Notebook: a helical minibinder against the nucleoid occlusion factor SlmA

Target, nucleoid occlusion factor SlmA: MAVSVREKRSNRRQEILEILASELEKNPGKRVTTATLARAAGVSEAALYRHFPSKAKMFEALIQFAEEAVFARVSRILAEEQDTEARCKAVMTLLLTFSERNPGITRVLLGDALVGEDARLYARVSQFFDRIETTFRQVLREASMLQAGGGNLPARSGANLMASLVEGRMAQYVRSRFSRPPSEYWEEEWAVLRRCLFER
Starting design, a 79-residue minibinder: DDDDDDDDESRRRAYLRRRRKFGFRLFFALQNLAENGVSLSAINEFERAFEEEEERAAESDDDEDVEEFFARFFAYLSR

A model of the two together, with the target as the first chain:
């Protein structure tokens, strides 16, 4: 029976993050204080700070979780799917589904939960969305390099359009207090978007 | 009329809340599968099986918490 102190701390950090995400979901439009989080987690504030030296570090860890969850799956998509249209649809669908199933984290990613928090967090969430746009740009550039001539929307514009649509659906989700899921109308919207991006 | 609209909205909100109940742990599991090199098709199959079991659980009157659901789901997958 050897549960290492390292394993216990790792599991505890995940539990705290899960509870933070839950509190953000339950209290849309409101800040989560460390006192509220400690009560929800059944621990003292001191115990929280033993795992995360600041509230900013808790938010950073939540943003990092989102990045790891999303981009590990993106890597599998890009490794195993070679069709450009299928790649884009799969990555967009993943982002919409992640947001839909994780409303509290969505608040963080959009900055809704960050008002009054450490200003560096805005740069951190900006990096998340920059990486999404870069992913789409890379996919579109690779497709363009394989096809002679032009005809398609430039990679920069197509990437921004896809990233903006995802971010906009996430924003509607948060602003509606989670009553408008990001996947609402997705197949209809994809049908229009794919024609604009890929058909000629 | 108003009672029907309130009931429909309440059921819709309950459905959306249930769908979100497992989001953190589901994506933690999906991340681990992807990082361990599990194929995209196997990851998609895991997610589909999870959604099917989630629907079955929503029709149950059991007060199953998140830990119990995941323990049962993983036991089901091992068959």
């Amino acid at each position: 029976m050897a549960v290492s102190v390292r394993e216990k701390r790792s599991n505890r950090r995940q539990e705290i993050l899960e509870i933070l995400a839950s509190e953000l979901e339950k209290n849309p439009g409101k800040r989560v204080t460390t006192a509220t989080l400690a009560r929800a987690a059944g621990v003292s504030e001191a115990a929280l700070y033993r795992h995360f030296p600041s509230k900013a570090k808790m938010f950073e860890a939540l943003i990092q979780f989102a990045e790891e969850a999303v981009f590990a799956r993106v890597s599998r998509i890009l490794a195993e799917e070679q069709d450009t249209e299928a790649r884009c649809k799969a990555v967009m669908t993943l982002l919409l589904t992640f947001s839909e199933r994780n409303p509290g984290i969505t608040r963080v990613l959009l900055g809704d939960a960050l008002v009054g928090e450490d200003a560096r967090l805005y740069a951190r969430v900006s990096q998340f969305f920059d990486r999404i746009e870069t992913t789409f740009r890379q996919v579109l550039r690779e497709a363009s390099m394989l096809q002679a001539g032009g005809g398609n929307l430039p990679a920069r514009s197509g990437a921004n359009l896809m990233a903006s649509l995802v971010e906009g659906r996430m924003a509607q989700y948060v602003r509606s207090r989670f009553s408008r899921p990001p996947s609402e109308y997705w197949e209809e919207e994809w049908a229009v978007l794919r024609r604009c991006l890929f058909e000629r | 009329d108003d009672d029907d609209d309130d009931d429909d909205e309440s059921r819709r909100r309950a459905y959306l809340r249930r769908r979100r109940k497992f989001g953190f742990r589901l994506f933690f599991a999906l991340q681990n599968l992807a990082e361990n090199g599990v194929s995209l098709s196997a990851i998609n199959e895991f997610e589909r099986a999870f959604e099917e079991e989630e629907e079955r659980a929503a029709e149950s009157d059991d007060d199953e918490d998140v830990e119990e659901f995941f323990a049962r789901f993983f036991a089901y997958l091992s068959r």
Every structure and every verdict on binding in these notes was computed: the verdicts rest on how interfaces scored in predicted structures, and nothing was measured.

Trial 1 took the starting design as the current lead and made R19->Q + R25->G + L40->K. R19 and R25 sat on the binder's helix 1. R19 paired with the target's E100 and lay against R101, to which its backbone also hydrogen-bonded; R25 formed a salt bridge with E18. L40, on helix 2, packed on I77 and E80. Introducing the three mutations was predicted to lower binding to the target by a large margin, so the lead stayed as it was. The model found no placement it could trust, so no new contacts could be read. The likely cost was the loss of two charged pairings and a greasy contact at once, though the trial could not say which mattered most.

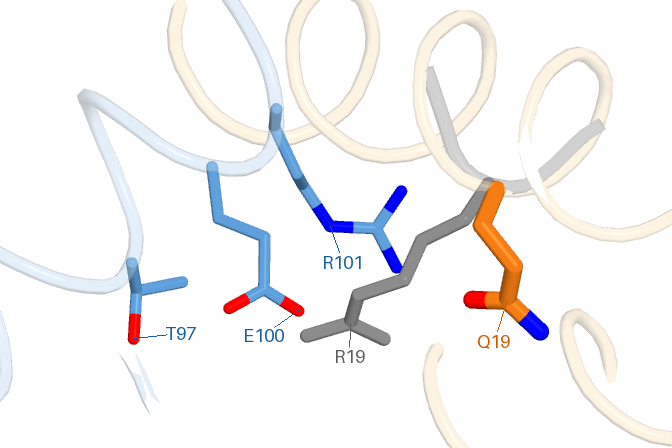
Close-up of R19->Q, with the old side chain gray, the new one orange and the target's T97, E100 and R101 blue. Only one of the repeated predictions is pictured each time, with dashes for its possible hydrogen bonds; the discussion ignores those that don't recur across predictions.

Trial 2 made a single mutation, F50->I, on helix 2. F50 only grazed the target's R101. Against the target, the F50->I variant was predicted to perform better than the current lead, and the mutation was kept. I50 still did no more than graze R101. Elsewhere, the binder's F27 now reached the target's L94, while R12 lost its side-chain hydrogen bond to the backbone of S179. The contacts at position 50 did not explain the gain; a smaller side chain may simply have fitted better there.

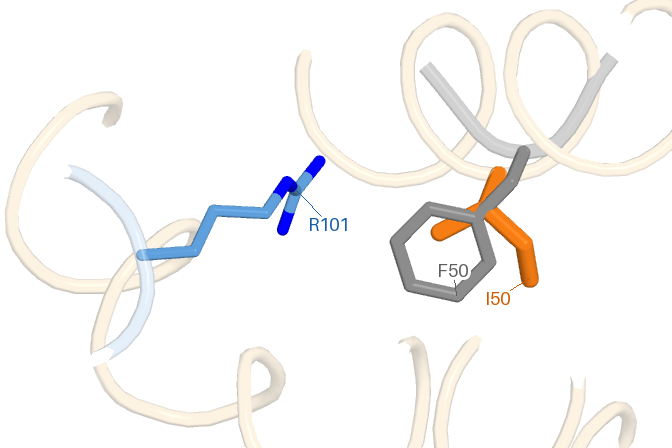
Close-up of F50->I beside the target's R101.

Trial 3 combined L30->W + N44->Y + E47->Y. L30, on helix 1, lay at the edge of contact with the target's R73. On helix 2, N44 hydrogen-bonded to that same R73 and E47 formed a salt bridge with it. The triple mutant was predicted to bind the target far less avidly than the current lead, and it was dropped. Its modelled pose was too uncertain to give new contacts. Tyrosine carries no negative charge to replace E47's, which probably hurt beside an arginine, but the three mutations were not separated.

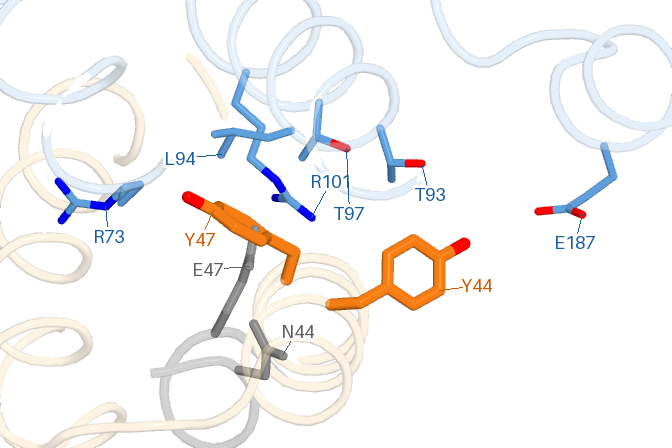
Close-up of N44->Y and E47->Y, with the target's R73, T93, L94, T97, R101 and E187 drawn.

Trial 4 tested E64->V on helix 3, at a position with no steady contact to the target. With E64->V installed, the binder was predicted to prove inferior to the current lead, and the mutation was not kept. V64 made no steady contact either. Away from the mutation, the binder's L16 gained packing on P181 and F27 lost L94. The contacts at position 64 did not account for the drop.

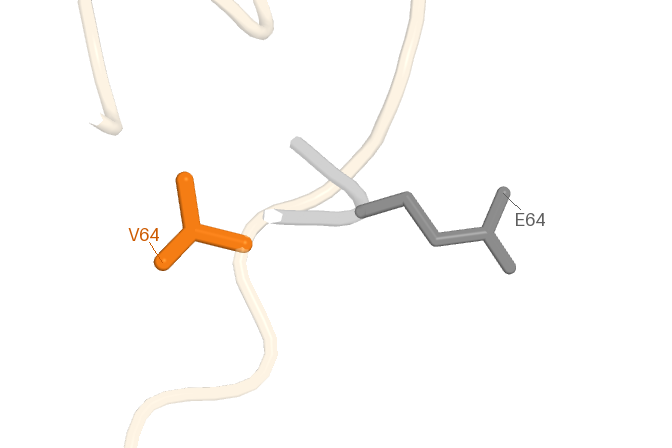
Close-up of E64->V, where no target residue is close enough to be drawn.

Trial 5 tested S39->R, in the loop between helices 1 and 2. S39 lightly touched the target's R76 and E80. Logged outcome for S39->R: binder predicted to be much looser than the current lead, which stood unchanged. R39 held no steady contact with the target, and two contacts vanished elsewhere: F27 with L94, and N44's hydrogen bond with R73. A new positive charge near R76 may have been unwelcome, even with E80 close by.

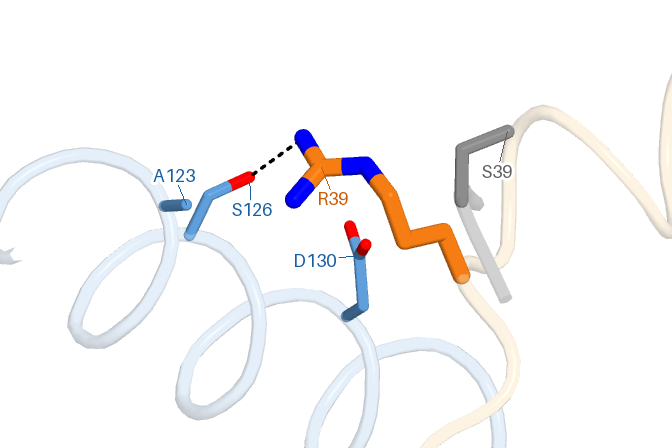
Close-up of S39->R, with the target's A123, S126 and D130 drawn.

Trial 6 combined F28->A + Q31->E + I50->M. On helix 1, F28 packed on the target's Q14 and F65, and Q31 packed on E68 and A69 while hydrogen-bonding to E68. I50, on helix 2, grazed R101. Introducing this set was predicted to lower binding severely, and none of it was kept. No dependable pose emerged. A glutamate at position 31 would have put like charge next to E68, and that is one plausible cost among three changes that could not be told apart.

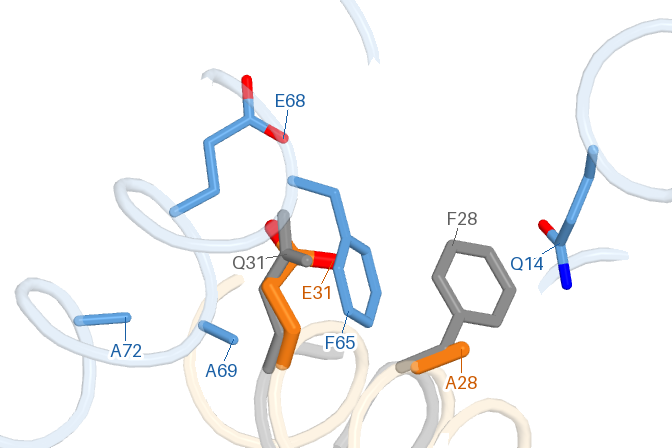
Close-up of F28->A and Q31->E, with the target's Q14, F65, E68, A69 and A72 drawn.

Trial 7 tested F27->K on helix 1. F27 packed on the target's A69, L94, T97, F98 and R101. Against the target, the F27->K variant was predicted to perform far worse than the current lead, and F27 was retained. The binder could no longer be placed with confidence. Lysine probably failed because it brought a positive charge into a largely greasy pocket that also held an arginine.

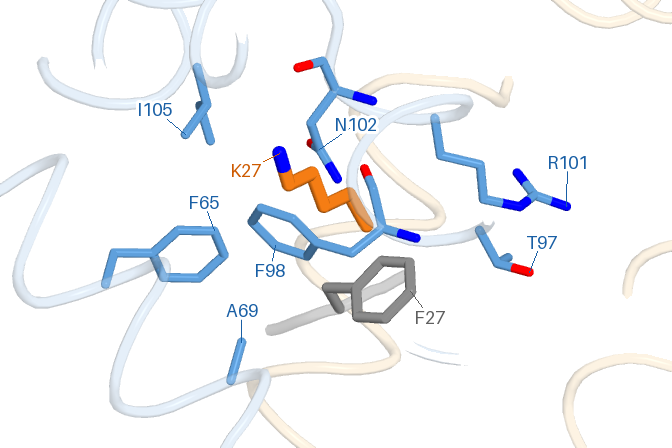
Close-up of F27->K, with the target's F65, A69, T97, F98, R101, N102 and I105 drawn.

Trial 8 tested A34->P, towards the end of helix 1. A34 packed on the target's A72 and R76. The A34->P mutant was predicted to bind the target far less avidly than the current lead, and it was rejected. Again the model gave no reliable pose. Proline disrupts helices, so the likely damage was to the shape of helix 1 itself.

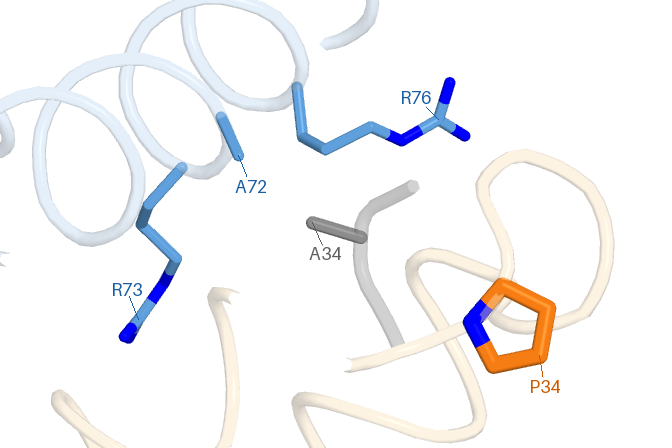
Close-up of A34->P, with the target's A72, R73 and R76 drawn.

Trial 9 returned to position 19 with R19->A alone. R19 still made its salt bridge with the target's E100, and still packed on R101 and hydrogen-bonded to it through its backbone. With R19->A installed, the binder was predicted to prove greatly inferior, and R19 stayed. A19 made only slight contact with R101, and the whole pose shifted. Losing both the charge and the length of arginine was the probable cause.

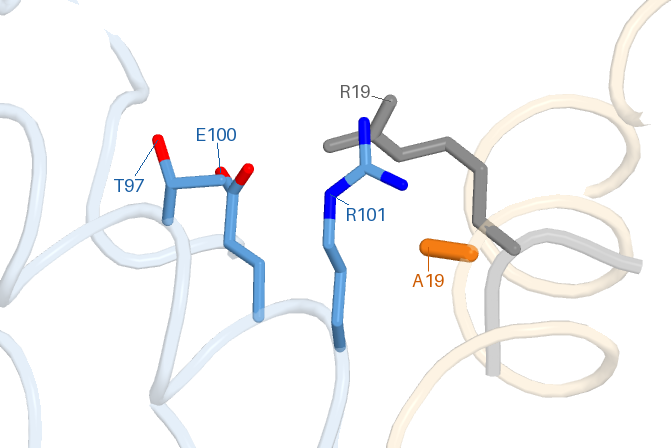
Close-up of R19->A, with the target's T97, E100 and R101 drawn.

Trial 10 tested E51->R on helix 2. E51 came just within reach of the target's R101. Logged outcome for E51->R: binder predicted to be looser than the current lead, so E51 was retained. R51 made no steady contact. R12 regained its hydrogen bond to the backbone of S179, but R19 lost its packing on R101, F27 lost L94 and N44 lost its hydrogen bond to R73. Arginine swapped a favorable charge near R101 for a repelling one, which probably explains the result.

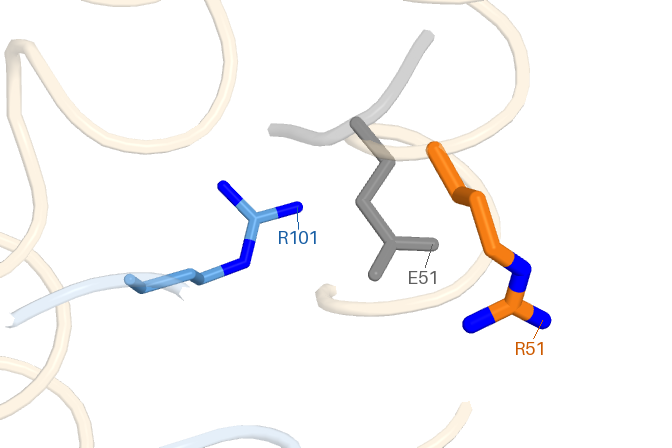
Close-up of E51->R beside the target's R101.

Trial 11 tested R20->K on helix 1, a change that kept the positive charge. R20 formed a salt bridge with the target's E25 and packed on E25 and P103. Introducing R20->K was predicted to lower binding to the target sharply, and the mutation was dropped. K20 lost both partners and only skimmed E100 and R101. Positive charge alone was apparently not enough; the larger head group of arginine seemed to matter.

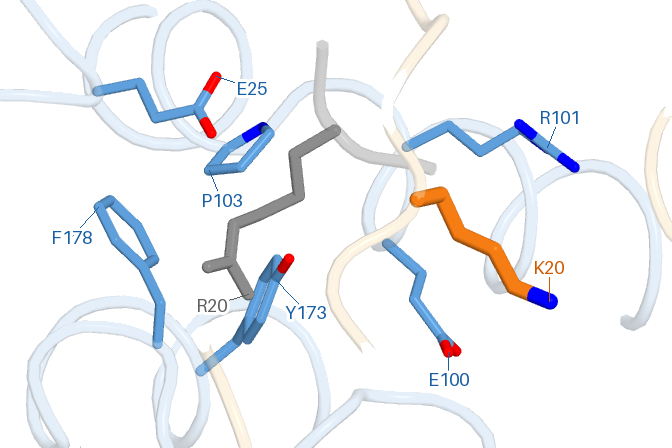
Close-up of R20->K, with the target's E25, E100, R101, P103, Y173 and F178 drawn.

Trial 12 combined L30->I + Q31->K + L40->F. L30 brushed the target's R73, Q31 packed on E68 and A69 and hydrogen-bonded to E68, and L40 packed on I77 and E80 with a backbone hydrogen bond to E80. Against the target, the triple variant was predicted to perform worse than the current lead, which was left alone. I30 behaved much like L30. K31 kept the packing but not the hydrogen bond, and F40 kept L40's contacts and added R76. F27 lost A69 and L94. Those losses may have outweighed the extra contact, but no single mutation could be blamed.

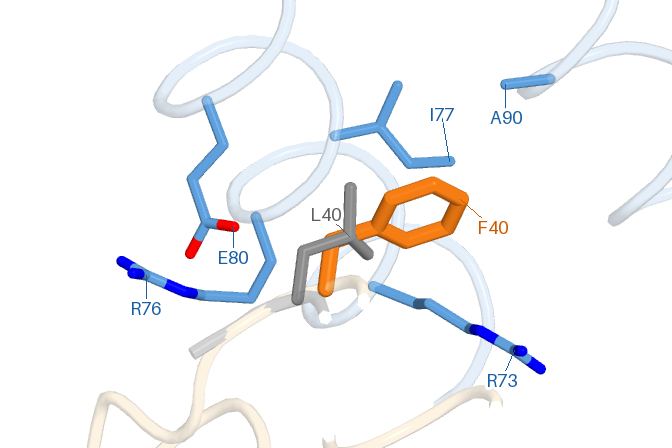
Close-up of L40->F, with the target's R73, R76, I77, E80 and A90 drawn.

Trial 13 tested L26->Q on helix 1, where L26 packed on the target's R101. The L26->Q mutant was predicted to bind the target far less avidly than the current lead, and L26 was kept. The model could not settle the complex, so Q26 had no contacts to report. Replacing a greasy side chain with a polar one probably weakened the packing along R101.

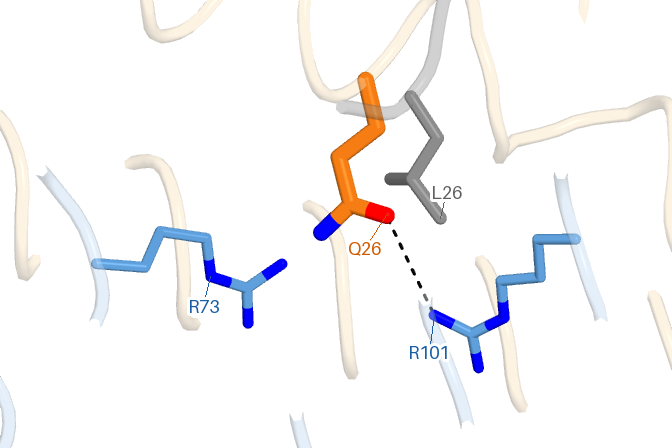
Close-up of L26->Q, with the target's R73 and R101 drawn.

Trial 14 went back to position 51 with E51->L. E51 was still at the margin of contact with the target's R101. With E51->L installed, the binder was predicted to prove much inferior to the current lead, and the glutamate remained. L51 did pack on R101, yet F27 lost L94. As with E51->R, the change removed a negative charge near R101, and the added packing evidently did not make up for it.

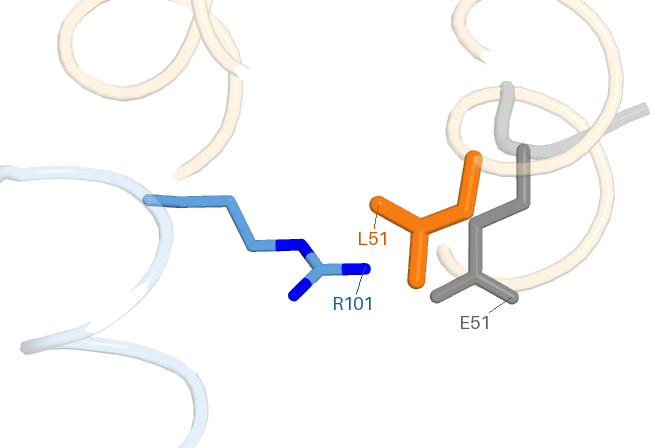
Close-up of E51->L beside the target's R101.

Trial 15 combined Y15->I + I43->L + R79->Q. Y15, on helix 1, and R79, near the end of the chain, had no steady contact with the target; I43, on helix 2, packed on R73. Logged outcome for the combination: binder predicted to be tighter than the current lead. All three mutations were carried forward. I15 and Q79 still made no steady contact, while L43 packed on both R73 and R76. That wider packing may have helped, but the trial did not isolate it from the other two changes.

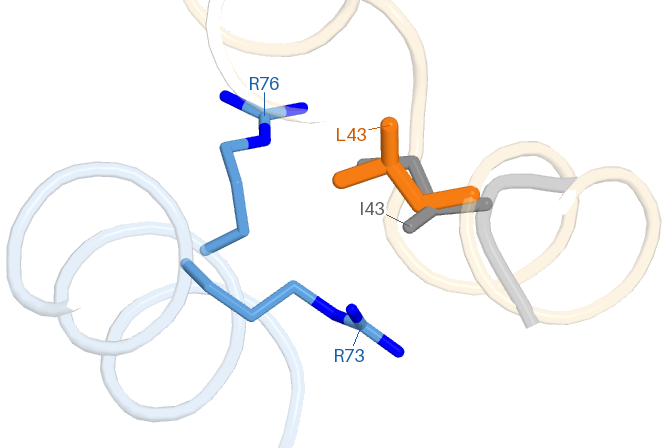
Close-up of I43->L, with the target's R73 and R76 drawn.

Trial 16 combined A34->I + N36->R + E67->P. A34 packed on the target's A72; N36, on helix 1, and E67, on helix 3, had no steady contact. Introducing the three mutations was predicted to lower binding by a wide margin, and all were discarded. I34 packed on A72 and R73, but Q31 lost A69 and L43 lost R76. R36 and P67 touched nothing steadily. A proline within helix 3 could have disturbed the fold, though this trial alone could not show it.

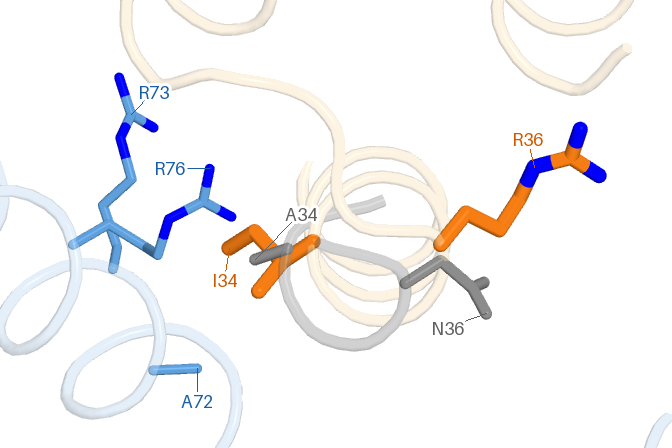
Close-up of A34->I and N36->R, with the target's A72, R73 and R76 drawn.

Trial 17 tested A34->I by itself, at the spot where A34 packed on the target's A72. Against the target, the A34->I variant was predicted to perform worse than the current lead, so alanine stayed. I34 packed on A72 and R73, and its backbone hydrogen-bonded to R76. R19 regained its salt bridge with E100 and F27 gained F65, while L43 lost R76. Most of these changes looked favorable, so the contacts did not explain the drop; crowding by the bulkier side chain is one possibility.

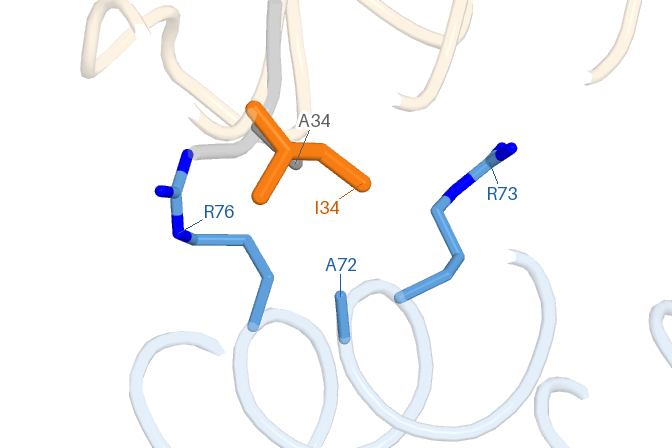
Close-up of A34->I, with the target's A72, R73 and R76 drawn.

Trial 18 combined A34->I + E47->D + D61->G. A34 packed on the target's A72, E47 held a salt bridge with R73, and D61, in a loop, had no steady contact. The triple mutant was predicted to bind the target less avidly than the current lead, and it was not adopted. I34 made the same contacts as in the previous trial, D47 kept the salt bridge, and G61 touched nothing steadily. L16 gained E100 and P181 and R19 regained E100, but R20 lost its packing on E25 and L43 lost R76. The result matched the drop seen with A34->I alone, so the other two mutations gave no sign of a rescue.

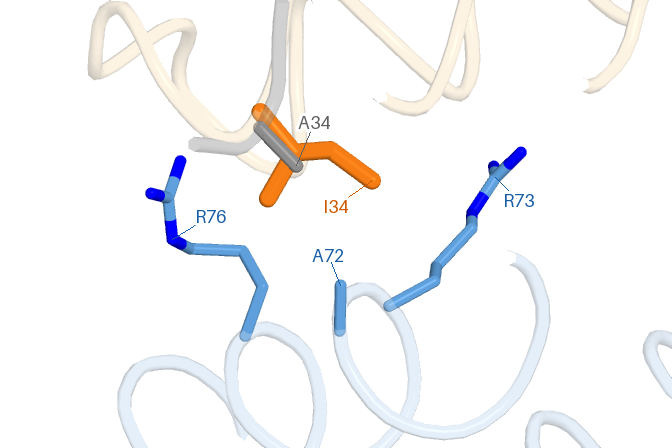
Close-up of A34->I as modelled alongside E47->D and D61->G, with the target's A72, R73 and R76 drawn.

The best design overall was therefore the lead from trial 15, which carried Y15->I, I43->L, F50->I and R79->Q and was predicted to bind better than the starting design.
Final design: DDDDDDDDESRRRAILRRRRKFGFRLFFALQNLAENGVSLSALNEFERAIEEEEERAAESDDDEDVEEFFARFFAYLSQ

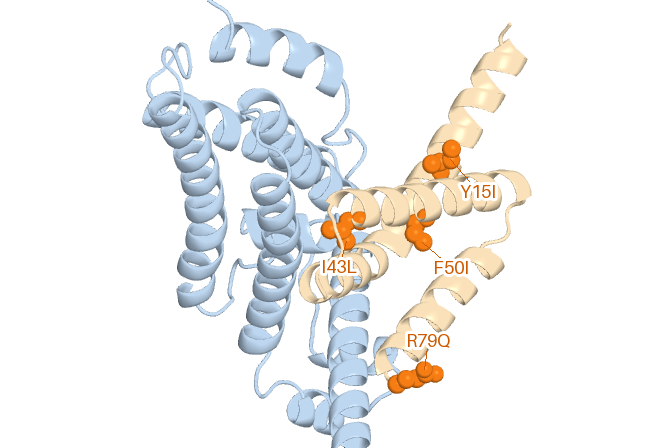
The whole final complex, target pale blue and binder pale orange, with the side chains that differ from the starting design as orange spheres.

Taken together, the predictions favor a binder whose helix 1 supplies both grease and positive charge. F27 should stay large and hydrophobic, filling the site formed by the target's A69, L94, T97, F98 and R101; lysine there was heavily penalized. L26 should stay greasy against R101. F24 and F28 also pack on the target, but F24 was never tested and F28 was changed only in company. R19 and R20 are best left as arginine, near E100 and R101 and against E25 and P103; neither alanine at 19 nor lysine at 20 was an adequate stand-in. R25 pairs with E18, though its own weight was not isolated.

Position 34 favors a small residue: isoleucine lost ground even while adding contacts, and proline did far worse. On helix 2, negative charge suits the target's arginines. E51 near R101 should remain acidic, since both arginine and leucine were predicted to be worse. E47 pairs with R73 and N44 hydrogen-bonds to it, but their replacements came only in groups. Isoleucine was preferred to phenylalanine at 50, while leucine at 43 and a hydrophobic residue at 40 look reasonable without having been proved singly. What to avoid is added positive charge near R76 or R101, proline in helix 1, and the assumption that more contacts mean tighter predicted binding. Positions away from the target also deserve care, as E64->V showed.